The binder in this study covered a mixed patch on a helix-turn-helix transcriptional regulator from an unclassified Cenarchaeum. On one side was a helix with an exposed proline and leucine, edged by polar and charged side chains. On the other lay short strands and a loop carrying an arginine.

The target sequence: MDGLRLLRCICDEMRFGILEQLSQGEMTVGQIVQKIKRDQPLVSHHLKTLKECGIVSSESRGRHVVYRISSERLSALIVQIQEAGDEINDICDSTCCAK

The starting design, an 83-residue minibinder: PSEDEEAEEVIQIVADSIYDDGKKVMTKMFSEMSKKMKKKTLNRLEAYSKRNIAEADKVAEHPEYAYEHYGMMLNLAKELKAQ

Predicted structure:
């Protein structure tokens, strides 16, 4: 997957939010739903998209399916984007973020 | 745990796995359940799925995703009841 395809996969409010949760550790869909507080069909739809892109993988563990970010490199990238976004928000709070 | 709590847990497990292999997950769980509990769980799964389909236009954030999601759950319940 090239960099632009990666960006297209994660450039969505729901998908990035899911990735932020998974960067903290693997989760079931129910756990993600509880963290994000959106309905399960919506979360499951976006998890399917992330899985099709290869950014997220799933594993059957007993009776549960657990989702995770496919690699530590991808997980670290999500954290870096999150941190960069926080830096921009700080700047925008003082000078540049309009509705 | 009560029979109602076990059934609700199974429904959530099915919902979590429906895009990955919900039938395989349910088959494994059923190998560990009594016949009474299997019947109760499948009836509740079917009713849960039908209710969410019927209410999707009014309560779901994206009804088309709800129809797909709960429709797959409903079809699974019907298939397993036929076995």
């Amino acid at each position: 997957m090239d960099g632009l395809r990666l960006l297209r996969c994660i450039c969505d409010e729901m998908r990035f939010g899911i990735l932020e949760q998974l960067s903290q550790g693997e989760m079931t869909v129910g756990q993600i739903v509880q963290k994000i507080k959106r309905d399960q069909p919506l979360v499951s739809h976006h998890l399917k998209t992330l899985k099709e892109c290869g950014i997220v993988s799933s594993e059957s563990r007993g009776r549960h399916v657990v989702y995770r970010i496919s690699s530590e490199r991808l997980s670290a990238l999500i954290v870096q984007i999150q941190e960069a976004g926080d830096e921009i928000n700080d700047i925008c709070d003082s000078t540049c973020c309009a509705k | 745990p009560s029979e109602d709590e076990e059934a609700e847990e199974v429904i959530q497990i099915v919902a979590d796995s429906i895009y990955d292999d919900g039938k395989k997950v349910m088959t494994k769980m059923f190998s560990e359940m009594s016949k009474k509990m299997k019947k109760k769980t499948l009836n509740r799964l079917e009713a849960y799925s039908k209710r969410n389909i019927a209410e999707a236009d009014k309560v779901a954030e994206h009804p088309e995703y709800a129809y797909e999601h709960y429709g797959m759950m409903l079809n699974l319940a019907k298939e397993l009841k036929a076995q």

All structures and binding changes described here were predicted by a computer model, and none was observed in an experiment.

In the starting design, the binder's Q12, A15 and D16 hydrogen-bonded to target Q40, while its D20 reached target K51, S58 and Y67. A binder loop set E61 beside target R38 and D39, and the fourth helix gathered Y65, A66, H69 and Y70 around target P41. Each mutant was made from, and compared with, the best design so far, called the incumbent.

Y19→F left predicted affinity about the same. In the binder's second helix, phenylalanine rested against target S44 and K48 just as tyrosine had, suggesting that the hydroxyl added little. The edit was not kept.

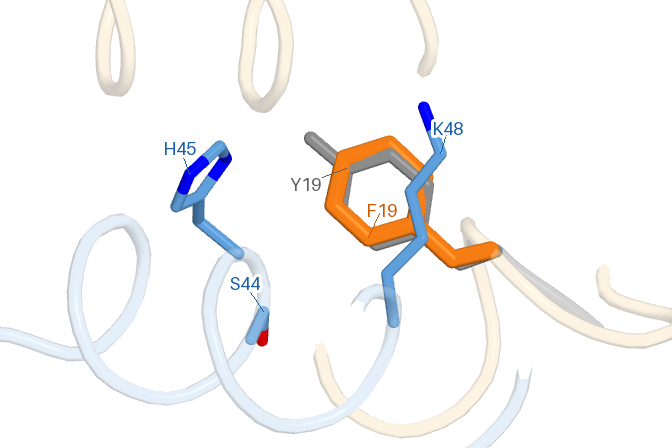
Y19→F beside target S44, H45 and K48, with the old side chain gray, the new one orange and target residues blue. Throughout, dashed lines are the polar contacts of just the one model drawn; a bond that most other predictions lack is treated as absent in the text.

D20→E + H69→F ranked better. Glutamate in the second helix kept the salt bridge to target K51 and the hydrogen bonds to S58 and Y67, and its longer chain extended the packing from V65 to K51 and Y67. In the fourth helix, histidine had touched only target P41, whereas phenylalanine also covered Q40 and S44. Either snugger fit could have helped, and both edits entered the incumbent.

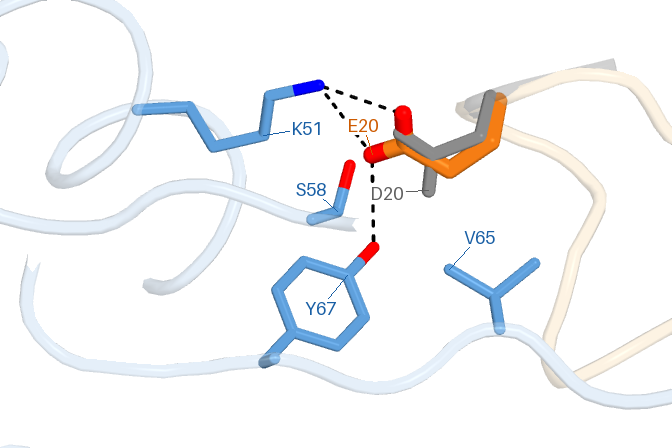
D20→E with target K51, S58, V65 and Y67.

E61→D + M72→N was predicted to boost binding. The shorter acid in the binder's loop gave up its salt bridge and packing with target R38, but kept its backbone-mediated hydrogen bonds with D39 and its packing on D39 and L42. Binder Y65 lost touch with target P41, and position 72 had no stable contact before or after. These contacts did not explain the gain. Both edits were carried forward.

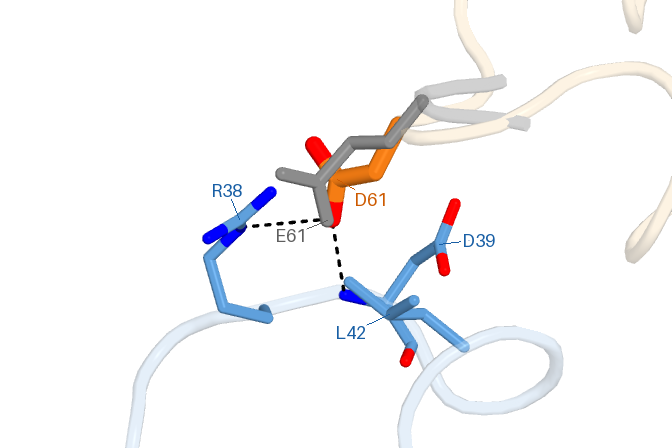
E61→D with target R38, D39 and L42.

For S17→D + E68→I, predicted affinity was far lower. Binder loop residue 17, which had only grazed target V65, now packed against it and paired with K51. Isoleucine in the fourth helix, however, could not replace the salt bridge from E68 to target K48. The binder shifted, gaining contacts with target R63 and Y67 while its Q12 and D16 let go of Q40 and its Y19 left S44. The new charge pairs apparently did not cover the losses.

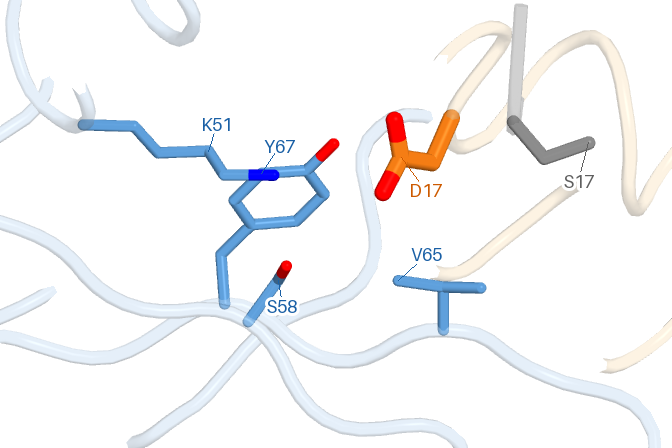
S17→D with target K51, S58, V65 and Y67.

The double reversion E20→D + D61→E ranked far worse. D20 retained its polar bonds but no longer packed on target K51 or Y67. E61 recovered the salt bridge to target R38 while losing hold of D39 and L42, and binder Q12 lost its bond to target Q40. Either edit could have been responsible.

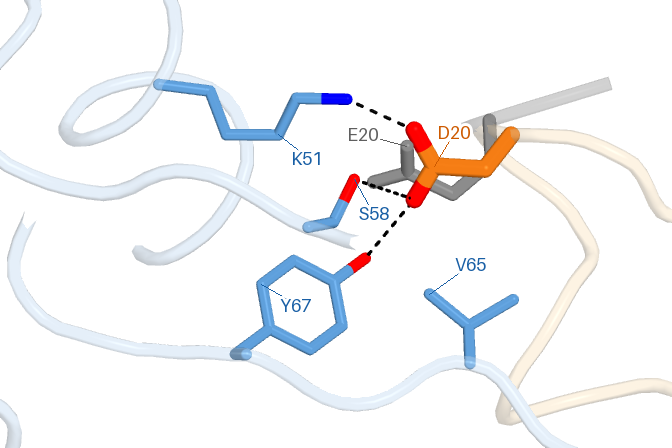
E20→D with target K51, S58, V65 and Y67.

On its own, E20→D was predicted to diminish binding sharply. Aspartate still bonded to target K51, S58 and Y67, but its packing shrank to Y67 alone. This isolated a preference for glutamate over aspartate, perhaps because the shorter chain held its charge against the target with less nonpolar contact to offset the cost of shedding water.

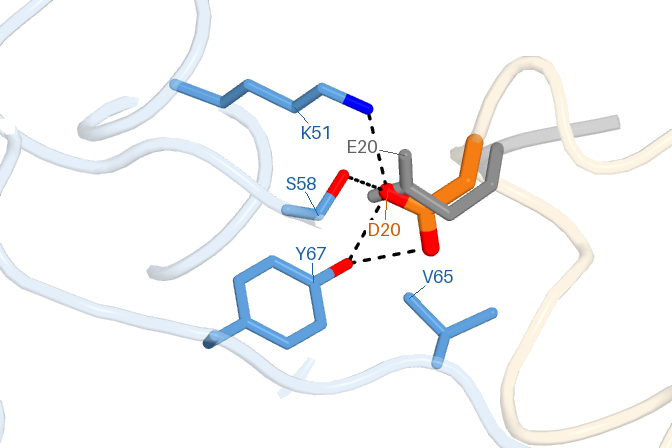
E20→D among target K51, S58, V65 and Y67.

A15→E + D61→E ranked worse. Position 15, in the first helix, bonded to target Q40 through its backbone, so the new side chain added no contact. E61 regained target R38 and this time kept D39 and L42, while binder Y65 returned to target P41. A richer set of contacts thus came with a poorer result, and the cost could not be assigned to either edit.

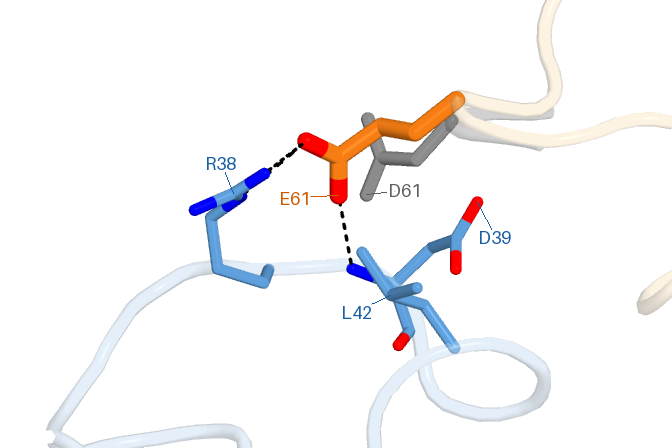
D61→E with target R38, D39 and L42.

With A15→Y + D61→H, predicted affinity fell a long way. Tyrosine merely preserved the backbone bond to target Q40. Histidine made no lasting contact, giving up the loop's attachment to target D39 and L42, and binder A66 came away from target P41. The detached loop was a plausible cause, though the bulky tyrosine may have contributed.

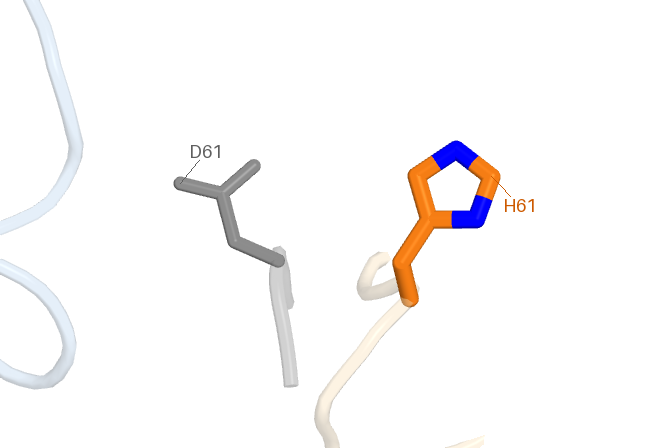
D61→H, with the old binder laid onto the new pose and no target residue close enough to draw.

A60→Q + Y65→R ranked far worse. The model could not place this mutant with confidence, so its contacts were unknown. In the incumbent, loop residue A60 had only brushed target D39, while Y65 lay against L42 and H45 and hydrogen-bonded to H45. Replacing that ring with a flexible, charged chain seemed the likelier problem, but the edits were not separated.

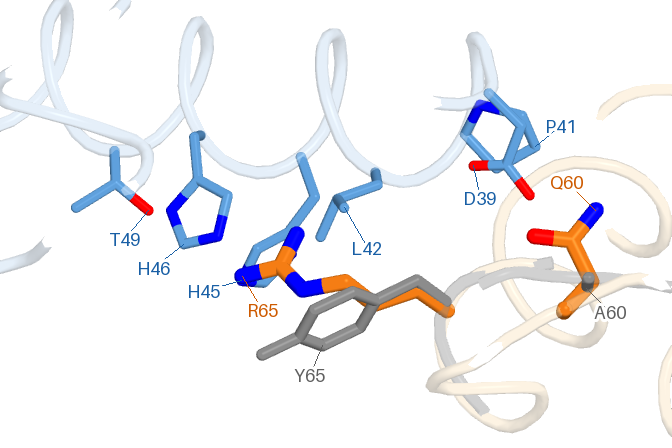
Y65→R + A60→Q laid onto the incumbent's pose, near target D39, P41, L42 and H45.

I13→Q made no real difference to predicted affinity. Both side chains leaned from the first helix onto target R63, whose long stem can accommodate polar as well as nonpolar neighbours. The incumbent kept its isoleucine.

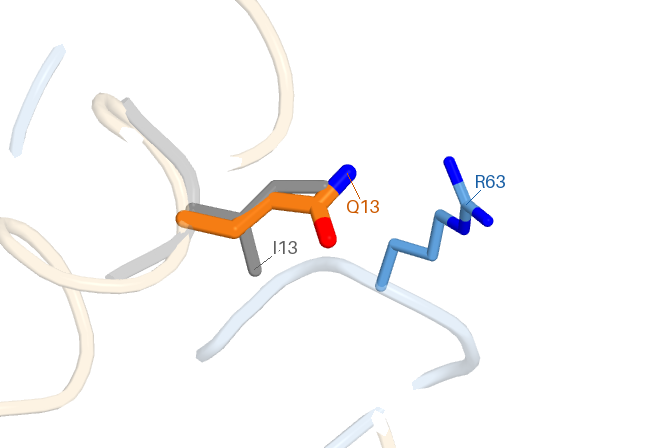
I13→Q with target R63.

E20→V + M29→L ranked about level with the incumbent and was not adopted. Leucine in the second helix packed on target R63 as methionine had. Valine only skimmed target K51, S58, V65 and Y67, surrendering the salt bridge and hydrogen bonds. Unless leucine was compensating, those bonds were worth little on balance. The earlier penalty may therefore have reflected a poorly fitting aspartate more than a need for glutamate.

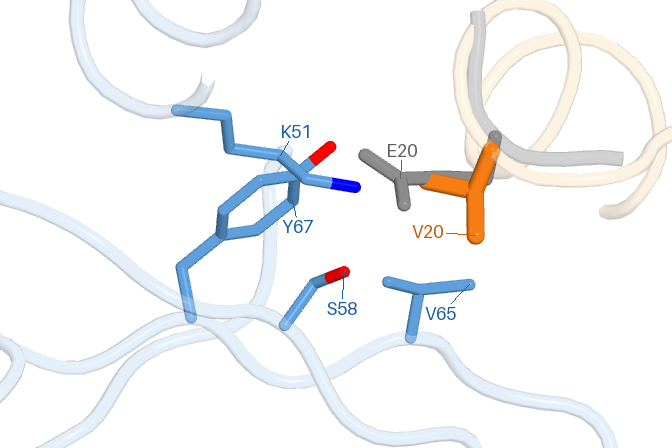
E20→V with target K51, S58, V65 and Y67.

D61→T was predicted to diminish binding. Threonine removed the like-charge encounter with target D39, still hydrogen-bonded to that residue and still touched L42. It did lose the packing on D39 and the bond to its backbone. Aspartate's close fit to this target loop may have mattered more than the apparent repulsion.

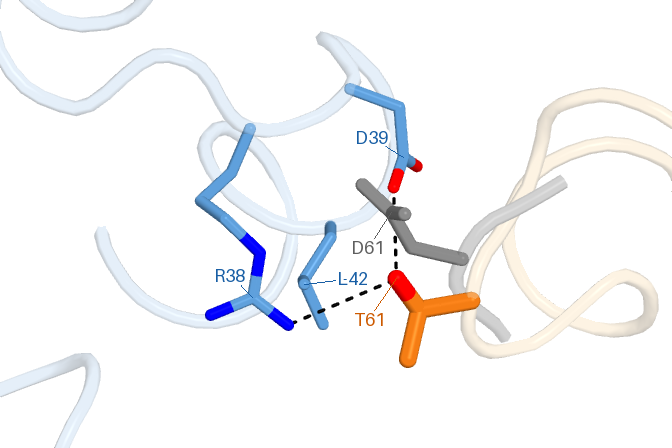
D61→T with target R38, D39 and L42.

Predicted affinity was much lower for Q12→S + A15→N, both in the first helix. Serine lost the hydrogen bond that glutamine had made to target Q40, probably for lack of reach. Asparagine kept the backbone bond to Q40 and added some packing there, but the pair as a whole did not benefit.

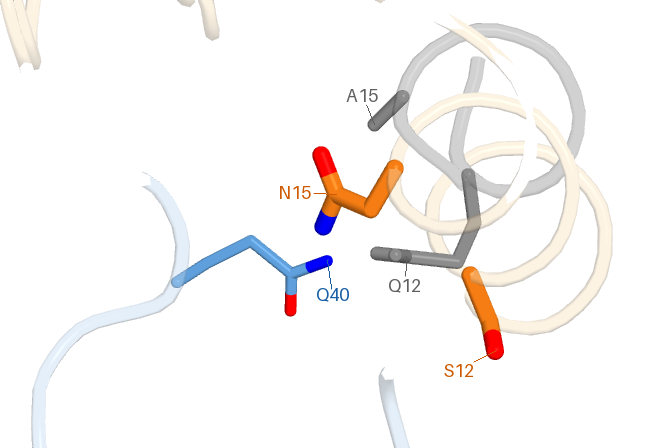
A15→N + Q12→S with target Q40.

Y65→I + Y70→R ranked worse. Isoleucine packed on target P41, L42 and H45 but could not hydrogen-bond to H45, and arginine abandoned the tyrosine's contact with P41. The binder moved, gaining contacts with target R63 and V29 while its Q12, A15 and D16 all lost their bonds to Q40. Removing the fourth-helix rings seemed to unsettle even distant parts of the interface.

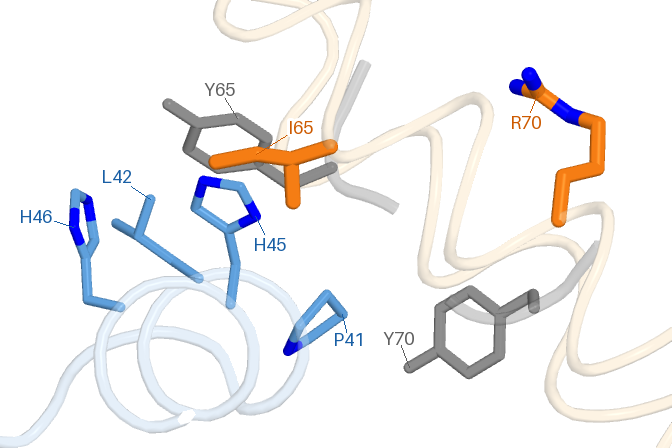
Y65→I + Y70→R with target P41, L42, H45 and H46.

The single edit Y70→K was predicted to diminish binding greatly, and no reliable placement emerged. Tyrosine had rested on target P41, and aromatic faces generally pair well with proline rings. Lysine offered no such face, which may explain the loss, although the ring could also have supported the binder's own fold.

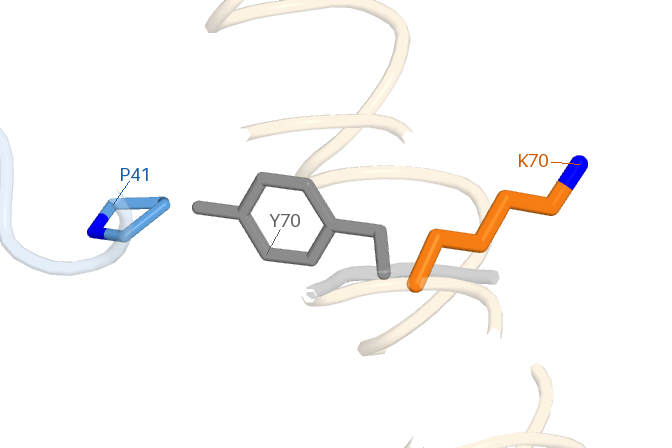
Y70→K with target P41.

G22→A ranked better. Neither residue made a stable contact with the target, yet the binder settled into a different position. Its Q12, A15 and D16 released target Q40, the backbone of its V14 bonded there instead, and its E6 and E9 engaged target R63. Binder E20 now paired with target K48, while binder D21 occupied the site at K51, S58 and Y67. Alanine favors helices more than glycine does, so it may have acted by firming up or reshaping the second helix. This mutant became the incumbent.

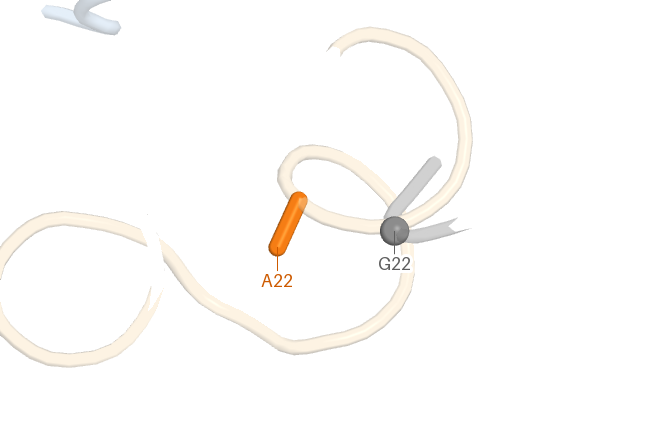
G22→A, with no target residue close enough to draw.

E20→D + M29→E ranked far worse, and its placement was too uncertain for contacts to be read. In the incumbent, E20 had packed against and paired with target K48, and M29 had rested on R63. Shortening one side chain and charging the other could each have disturbed that arrangement, even with a target arginine nearby to receive the new acid.

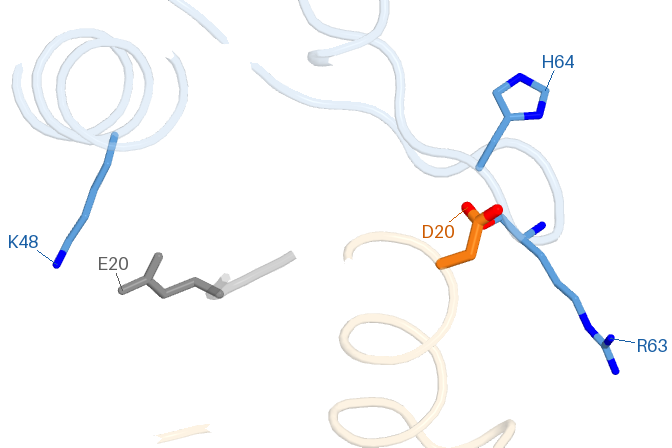
E20→D laid onto the incumbent's pose, with target K48, R63 and H64.

The best design overall was the G22→A mutant, which carried D20→E + G22→A + E61→D + H69→F + M72→N. It ranked far better than the start, and its interface was predicted with confidence.

Its sequence: PSEDEEAEEVIQIVADSIYEDAKKVMTKMFSEMSKKMKKKTLNRLEAYSKRNIAEADKVADHPEYAYEFYGNMLNLAKELKAQ

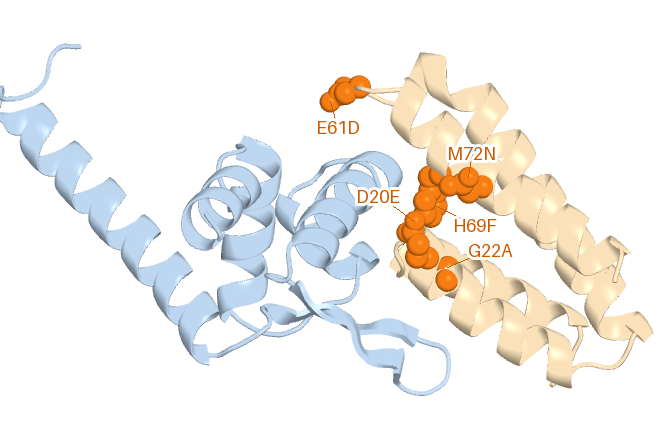
The final complex, with the target pale blue, the binder pale orange and side chains that differ from the start shown as orange spheres.

The predictions favored an aromatic cluster around target P41, formed by binder Y65, F69 and Y70 with the small A66, and with Y65 also reaching target L42 and H45. Every mutant that put a positive charge at 65 or 70 ranked worse, with Y70→K giving the cleanest evidence.

Along the target's basic side, the final model favored acids: binder E6 and E9 at R63, E20 at K48, D21 at K51 and D61 at R38. Binder I13, V25 and M29 packed on target R63, and binder I18 lay against S44, L47, K48 and Y67. Binder residues 14 to 17 tied into target Q40 and T28 to G30, largely through backbone bonds. Many of these contacts appeared only after the binder shifted and were never tested individually.

The predictions argued against aspartate at binder position 20, where glutamate did well and valine was tolerated in one pairing. At 61 they preferred aspartate to threonine and, less conclusively, to glutamate or histidine. No mutant with a larger side chain at 15 helped, while positions 13 and 19 tolerated the substitutions tried before the shift. Above all, the predictions favored keeping the aromatic cluster, with helix-friendly alanine at 22, over adding salt bridges for their own sake.